# Mutations in a minibinder against a DUF2442 domain-containing protein

The target is a DUF2442 domain-containing protein, or possibly one domain of it: MSSLVSKVRVARAEKVRVTHEELIVDLVDGRTVTVPVQWYPRLANGTPAERRHWRLIGRGEGIHWPDLDEDIGVEDLLAGRPSGESRTSLQRWLKSRRALANTRMQPPRREPRVRGGHRGARG

The starting design is a 66-residue minibinder: MNKDEKKRFVKRFRLELHANLPEYVPEVKTMKDVIKLYLKFKKDKKFMKTLEELKDKIEEEIKKEQ

Here is the predicted structure of the unmutated complex.
């Protein structure tokens, strides 16, 4: 009966964690899906801050990382589908990212204090 | 946008669409389909709210393809 089948619940993410090795997604229905972060090279190449900066899209059907311009569907995670991004597209993105980092120099920070530790650190 | 960028954008568009307007998802496979659907429903409040973050990029692509 197609109408009964069409009422199958759509899987939705509610919480996301990224470690250096794994993408871990808790679903609203209580399941947890864990995949290698290397399935999504943009995540693998992101800084910890960039990886933490995610938000849900499509009411939890997808996850978006604004700093990395990456979108991952929960359906794709459940189906075991890694990134479909071509090598050329990924390399273009990596090149653009390196160019941007080189032109956005930060002022030097003053952190000479505590060690072994170090010399005096604040905050 | 190049071919890979369009593919990524269409994926994002389909995810946003599926959550609120799932009946239209089968109609959208390419950037041309995105533009066609966008123009058809440009004045629909629910549709445009669903696409709020995407609309500027869609408008840019419309200008390129006219």
């Amino acid at each position: 009966m197609s109408s009964l089948v069409s009422k199958v619940r759509v899987a939705r993410a509610e919480k996301v964690r990224v470690t250096h090795e794994e993408l871990i997604v808790d679903l609203v229905d209580g399941r947890t899906v864990t995949v290698p972060v290397q399935w999504y090279p943009r995540l693998a190449n992101g800084t910890p801050a960039e990886r933490r900066h995610w938000r849900l899209i499509g009411r939890g059907e997808g996850i978006h990382w604004p700093d990395l311009d990456e979108d991952i569907g929960v359906e794709d995670l459940l189906a075991g589908r890694p990134s479909g991004e071509s090598r050329t597209s990924l390399q273009r993105w990596l090149k653009s990212r390196r160019a941007l980092a080189n032109t956005r120099m930060q002022p030097p920070r003053r952190e000479p204090r505590v060690r072994g530790g170090h010399r005096g650190a604040r905050g | 946008m190049n071919k890979d960028e369009k593919k990524r954008f269409v994926k994002r568009f389909r995810l946003e669409l599926h959550a609120n307007l799932p009946e239209y998802v089968p109609e959208v496979k390419t950037m041309k389909d995105v533009i066609k659907l966008y123009l058809k429903f440009k004045k629909d409040k629910k549709f445009m709210k669903t696409l709020e973050e995407l609309k500027d990029k869609i408008e840019e692509e419309i200008k390129k393809e006219q």

The site centers on target strands carrying R55, I57, E61, G62, H64 and D71, along with the G58–R59 loop and residues such as R42, E85 and S89. Binder helix 1 lies across this highly charged surface and presents D4, R8, K11, R12, L15, E16, H18 and A19, while helix 4 adds E53. All structures and outcomes here are computed rather than measured, and each change in binding expresses how a structure-predicting model rates that mutant's interface.

Each mutant is built from and compared with the incumbent, the best design so far. Mutations are always in the binder.

Mutant 1. D to L at position 4, with E to Q at position 53, is predicted to diminish binding sharply. In the incumbent, D4 rests against target S89 and E53 forms a salt bridge with target R55. The mutant cannot be placed reliably on the target. Neutral glutamine cannot keep that salt bridge, which may contribute, but the two mutations are not separated. Neither is kept.

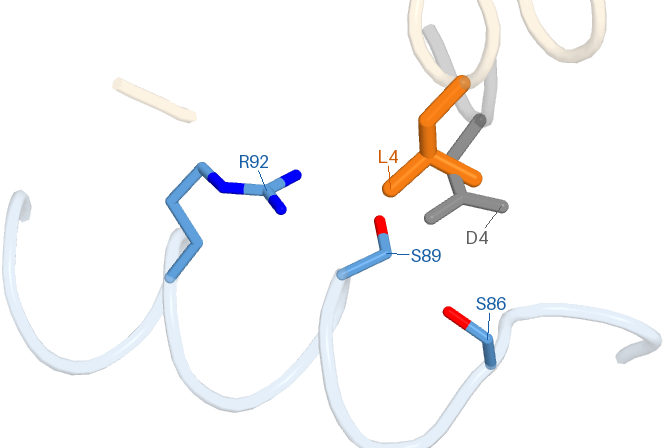
D to L at position 4, overlaid on the incumbent's pose, with the old side chain gray, the new one orange, and target S86, S89 and R92 blue. In every panel, a dashed line is a polar contact in that particular model; the description keeps to bonds found in a majority of the models.

Mutant 2. With D to E at position 4, L to F at position 15 and A to V at position 19, computed binding goes down. E4 adds hydrogen bonding to target S86, and F15 keeps leucine's contacts with target I57 and G62 while reaching E61. V19, however, only grazes target G58 and R59, where alanine sits snugly. The larger side chains may keep helix 1 from settling against the loop. The starting design stays.

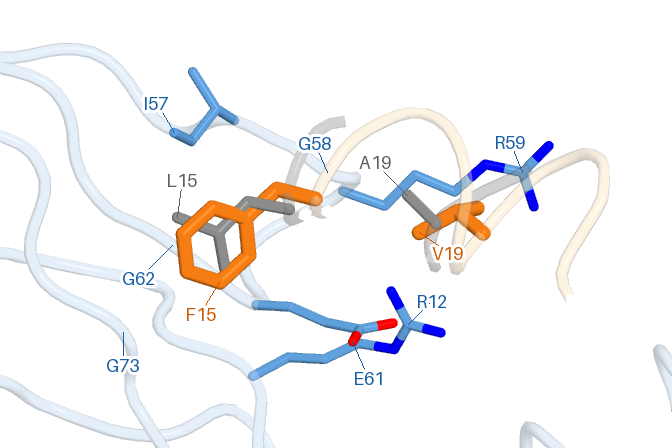
L to F at position 15 and A to V at position 19, with target I57, G58, R59, E61 and G62.

Mutant 3. K to T at position 11 plus L to N at position 15 is strongly disfavored by the calculation, and no dependable bound structure emerges. The incumbent's K11 donates a hydrogen bond to the backbone of target D71, and its L15 covers target I57 and G62. Threonine is probably too short for the first role, and asparagine too polar for the second.

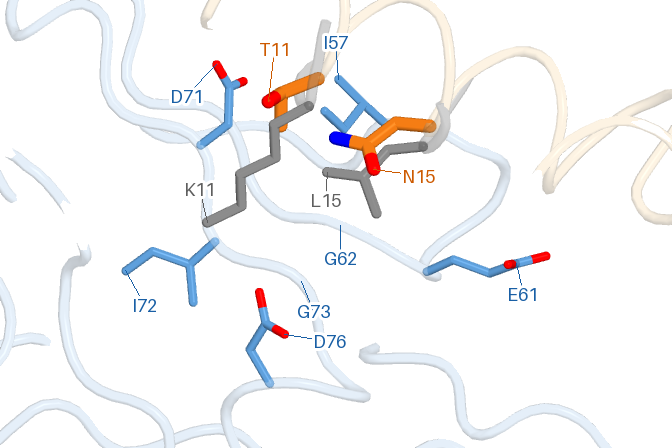
K to T at position 11 and L to N at position 15, overlaid on the incumbent's pose near target I57, G62 and D71.

Mutant 4. K to E at position 11, alone, is predicted to be severely damaging. The binder's placement becomes uncertain. A carboxylate cannot replace lysine as a hydrogen bond donor to the target D71 backbone, and it would bring negative charge toward target D71 and D76. Either effect could explain the loss.

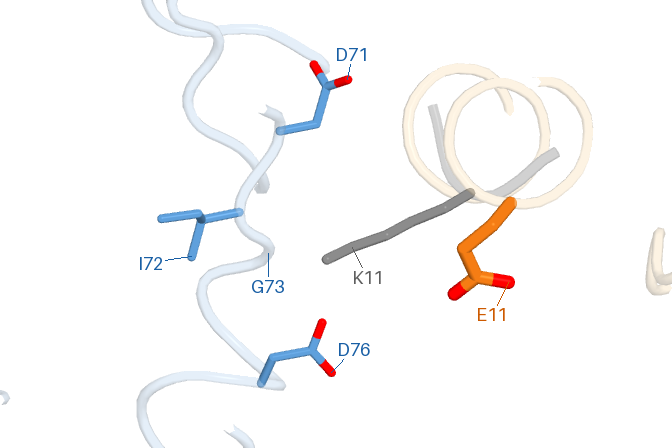
K to E at position 11, overlaid on the incumbent's pose near target D71, I72, G73 and D76.

Mutant 5. Combining D to E at position 4, H to E at position 18 and K to P at position 57 is expected to give a weaker binder. Its contacts cannot be read with confidence. H18 normally touches and hydrogen-bonds to target E61, which would likely repel a glutamate. Binder K57 has no consistent target partner, but proline there could disturb helix 4.

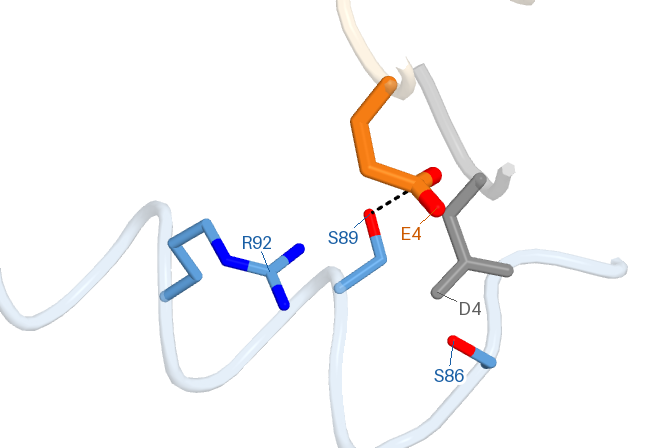
D to E at position 4, with target S86, S89 and R92.

Mutant 6. R to K at position 12 and L to H at position 15 send computed binding far down, leaving no well-defined complex. The incumbent's R12 lies against target I57 and H64 and forms a salt bridge with D71. Lysine keeps the charge but lacks the flat guanidinium group, while histidine at 15 puts a polar ring beside hydrophobic target I57. Both may cost packing.

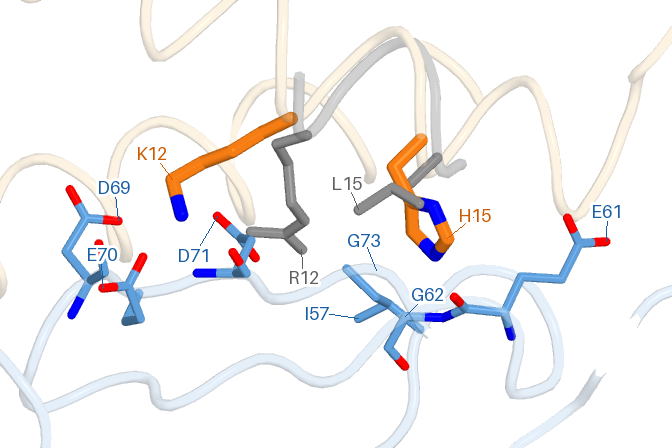
R to K at position 12 and L to H at position 15, overlaid on the incumbent's pose near target I57, G62 and D71.

Mutant 7. H to E at position 18 by itself is predicted to diminish binding greatly. No reliable placement is found, consistent with turning a hydrogen-bonding partner of target E61 into a like charge. The contacts do not explain why the loss is milder in mutant 5, which shares this mutation.

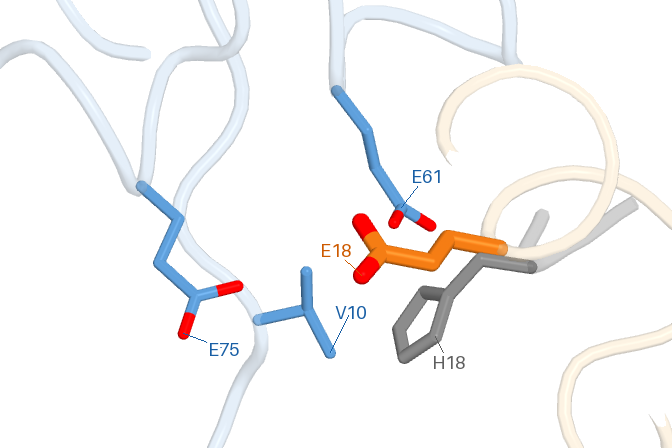
H to E at position 18, overlaid on the incumbent's pose near target V10, E61 and E75.

Mutant 8. L to F at position 15, H to E at position 18 and A to V at position 19 are together heavily disfavored by the calculation. The original residues cover target I57, G58, R59, E61 and G62, whereas the mutant has no settled position. E18 alone produces a large loss, and the bulkier neighbors evidently do not rescue it.

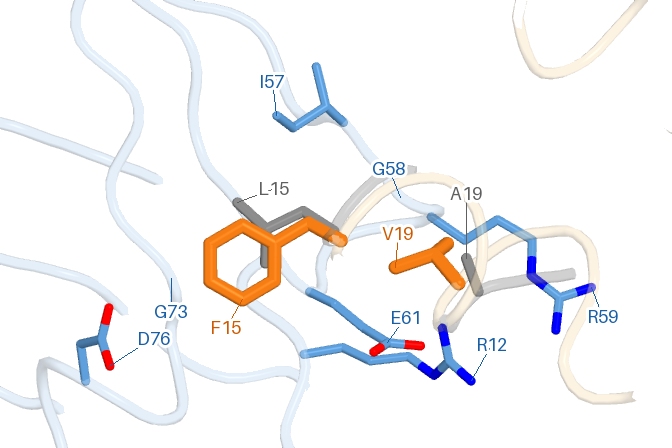
L to F at position 15 and A to V at position 19, overlaid on the incumbent's pose near target I57, G58, R59 and E61.

Mutant 9. K to E at position 46, with E to L at position 65, is predicted to boost binding. Both lie in helix 4, and neither consistently touches the target before or after. Elsewhere, binder E53 now presses against target R55, and binder R12 is no longer close to that same positive residue. Reduced repulsion is a possible reason, though an indirect one. This mutant becomes the incumbent.

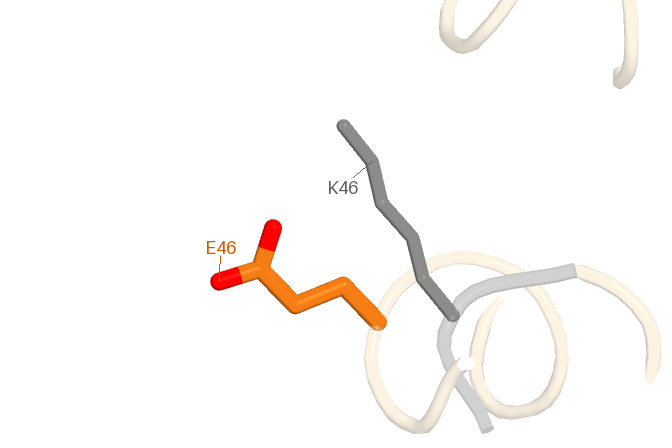
K to E at position 46, with no target residue near enough to draw.

Mutant 10. L to V at position 37 is predicted to be advantageous. This helix 3 position makes no lasting target contact with either side chain. Binder H18 gains contact with target V10, while binder R12 returns to the vicinity of target R55 and binder E53 loses its packing there. That reversal weakens the explanation offered for mutant 9, and the contacts leave this gain largely unexplained. V37 is carried forward with E46 and L65.

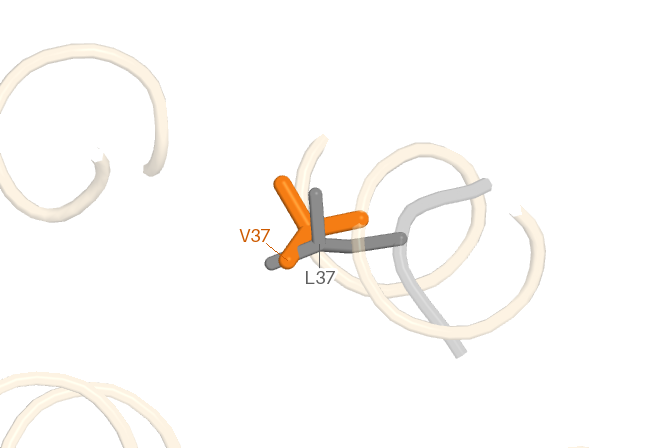
L to V at position 37, with no target residue near enough to draw.

Mutant 11. With R to K at position 8, R to Y at position 12 and P to T at position 22, computed binding goes down steeply. K8 pairs with target E70 but gives up arginine's salt bridge to target E85 and hydrogen bond to the D69 backbone. Y12 still lies against target I57, H64 and D71 and hydrogen-bonds to R55, yet loses the D71 salt bridge and H64 hydrogen bond. Position 22, in helix 2, stays off the interface. Packing alone seems a poor substitute for the arginines' polar contacts.

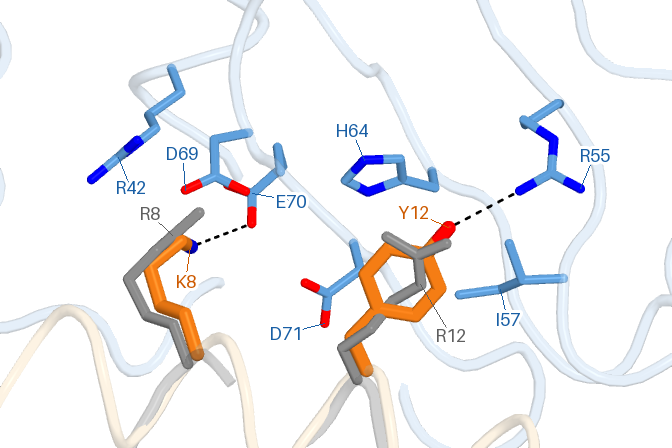
R to K at position 8 and R to Y at position 12, with target R42, R55, H64, D69, E70 and D71.

Mutant 12. D to S at position 4 plus L to N at position 15 is expected to make a much weaker binder. The bound arrangement is unresolved. In the current incumbent, D4 touches target S89 and forms a salt bridge with R92, while L15 covers target I57 and G62. The mutations remove both a charge and a hydrophobic surface, and either could matter.

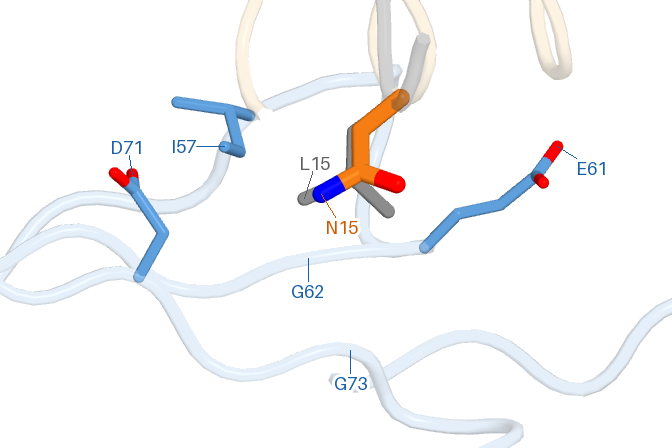
L to N at position 15, with target I57, E61, G62, D71 and G73.

Mutant 13. R to E at position 8, L to F at position 15 and E to K at position 16 are predicted to be very damaging, and the model cannot dock the mutant convincingly. E8 would face target E85, arginine's former salt-bridge partner. K16 replaces a hydrogen bond acceptor for the target G58 backbone with a donor, and F15 adds bulk over target I57. The charge reversals are plausible causes, but neither is isolated.

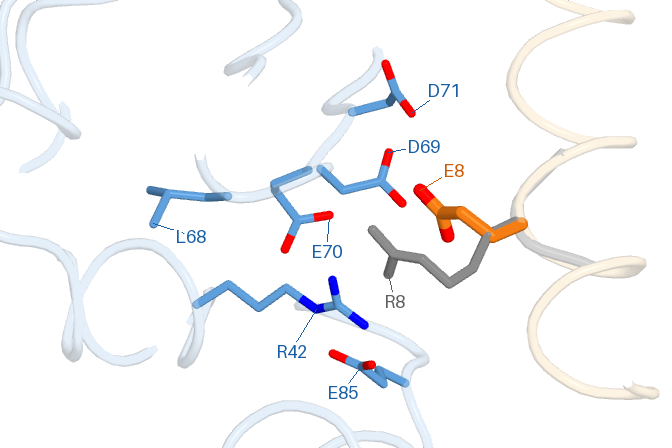
R to E at position 8, overlaid on the incumbent's pose near target R42, D69, E70 and E85.

Mutant 14. R to S at position 12, H to D at position 18 and E to W at position 23 are strongly disfavored by the calculation, with no trustworthy complex. Serine cannot reproduce arginine's reach across target I57, H64 and D71, and aspartate again sets an acid beside target E61. Binder E23, in helix 2, has no regular target contact, so the helix 1 mutations are the likelier causes.

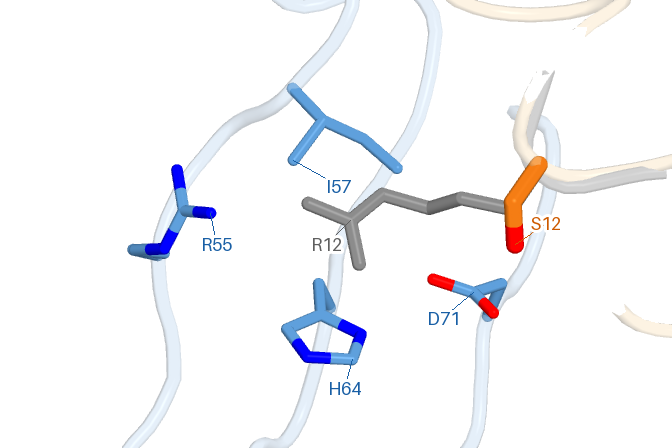
R to S at position 12, overlaid on the incumbent's pose near target R55, I57, H64 and D71.

Mutant 15. H to R at position 18 is predicted to diminish binding. Arginine forms salt bridges with target E61 and E75, but loses histidine's contact with target V10. The lost packing, or the cost of ordering a long side chain, may outweigh the charge pairing in this background. The incumbent keeps H18.

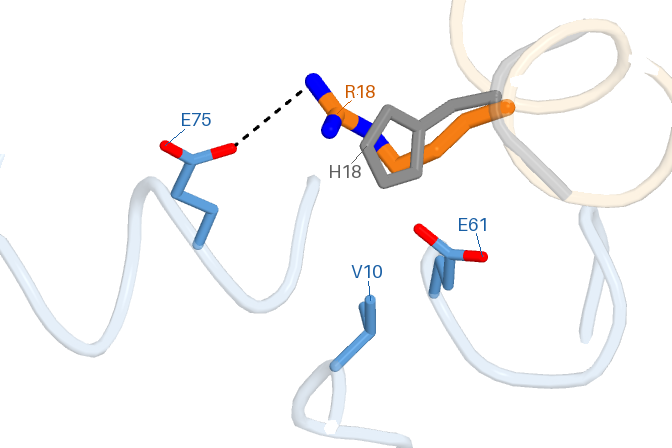
H to R at position 18, with target V10, E61 and E75.

Mutant 16. With D to S at position 4, H to R at position 18 and L to M at position 51, computed binding goes up. S4 hydrogen-bonds to target R92, replacing aspartate's salt bridge there and its contact with target S89. R18 pairs with target E61, and M51 in helix 4 has no stable target contact. Binder E16 trades its hydrogen bond to target G58 for a salt bridge with R55 and contact with I57, which binder R12 vacates. Since R18 alone is disfavored, the gain appears to need one or both accompanying mutations. All three enter the incumbent.

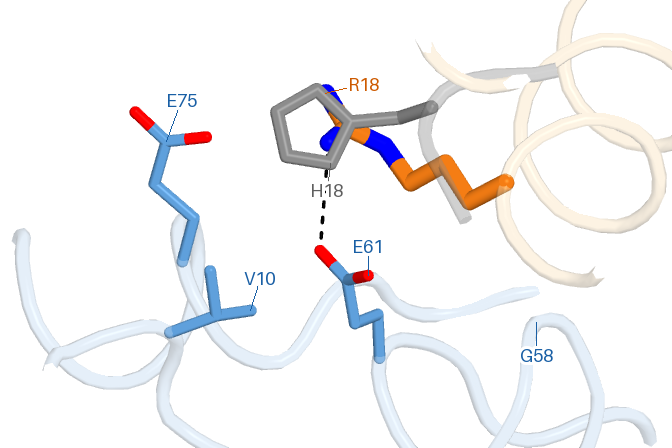
H to R at position 18, with target V10, G58, E61 and E75.

Mutant 17. S to D at position 4, with P to S at positions 22 and 26, is predicted to be tolerated, leaving computed binding about level. D4 regains the target R92 salt bridge and S89 contact and hydrogen-bonds to S86, while binder R18 also touches target G58. Both helix 2 positions remain off the interface. The added contacts may be worth little, or replacing the prolines may offset them. The incumbent stays.

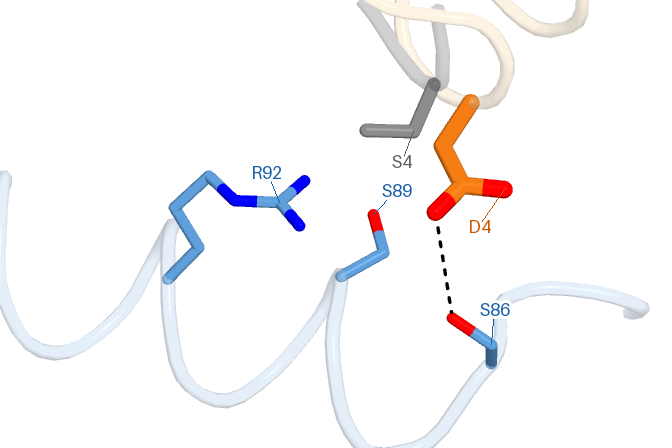
S to D at position 4, with target S86, S89 and R92.

The best design overall is mutant 16, which differs from the start by S4, R18, V37, E46, M51 and L65. Its interface is modelled with confidence, and it is expected to be a much stronger binder than the starting design.

Final sequence: MNKSEKKRFVKRFRLELRANLPEYVPEVKTMKDVIKVYLKFKKDKEFMKTMEELKDKIEEEIKKLQ

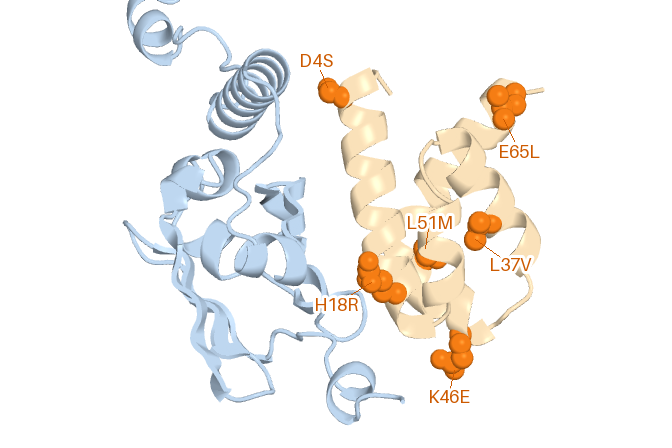
The final complex, with the target pale blue, the binder pale orange, and side chains that differ from the start as orange spheres.

For this target, the predictions favor a helix with positive side chains facing the target's acids and compact nonpolar ones over I57 and the adjoining loop. Binder R8 pairs with target E85, K11 donates to the target D71 backbone, and R12 engages target H64 and D71. Binder L15 covers target I57, G62 and G73, and the small A19 fits against target G58 and R59. The binder's acids E16 and E53 pair with target R55. Position 18 suits histidine or, depending on the background, arginine opposite target E61, and position 4 accepts serine or aspartate near target R92.

The predictions most clearly disfavor glutamate at binder position 11 or 18, each tested alone. Every mutant that replaces R8, R12, L15, E16, A19 or E53 also fares worse, although always alongside other mutations. The calculation favors keeping that face intact while exploring positions off the interface, such as 37, and it does not necessarily reward an added salt bridge.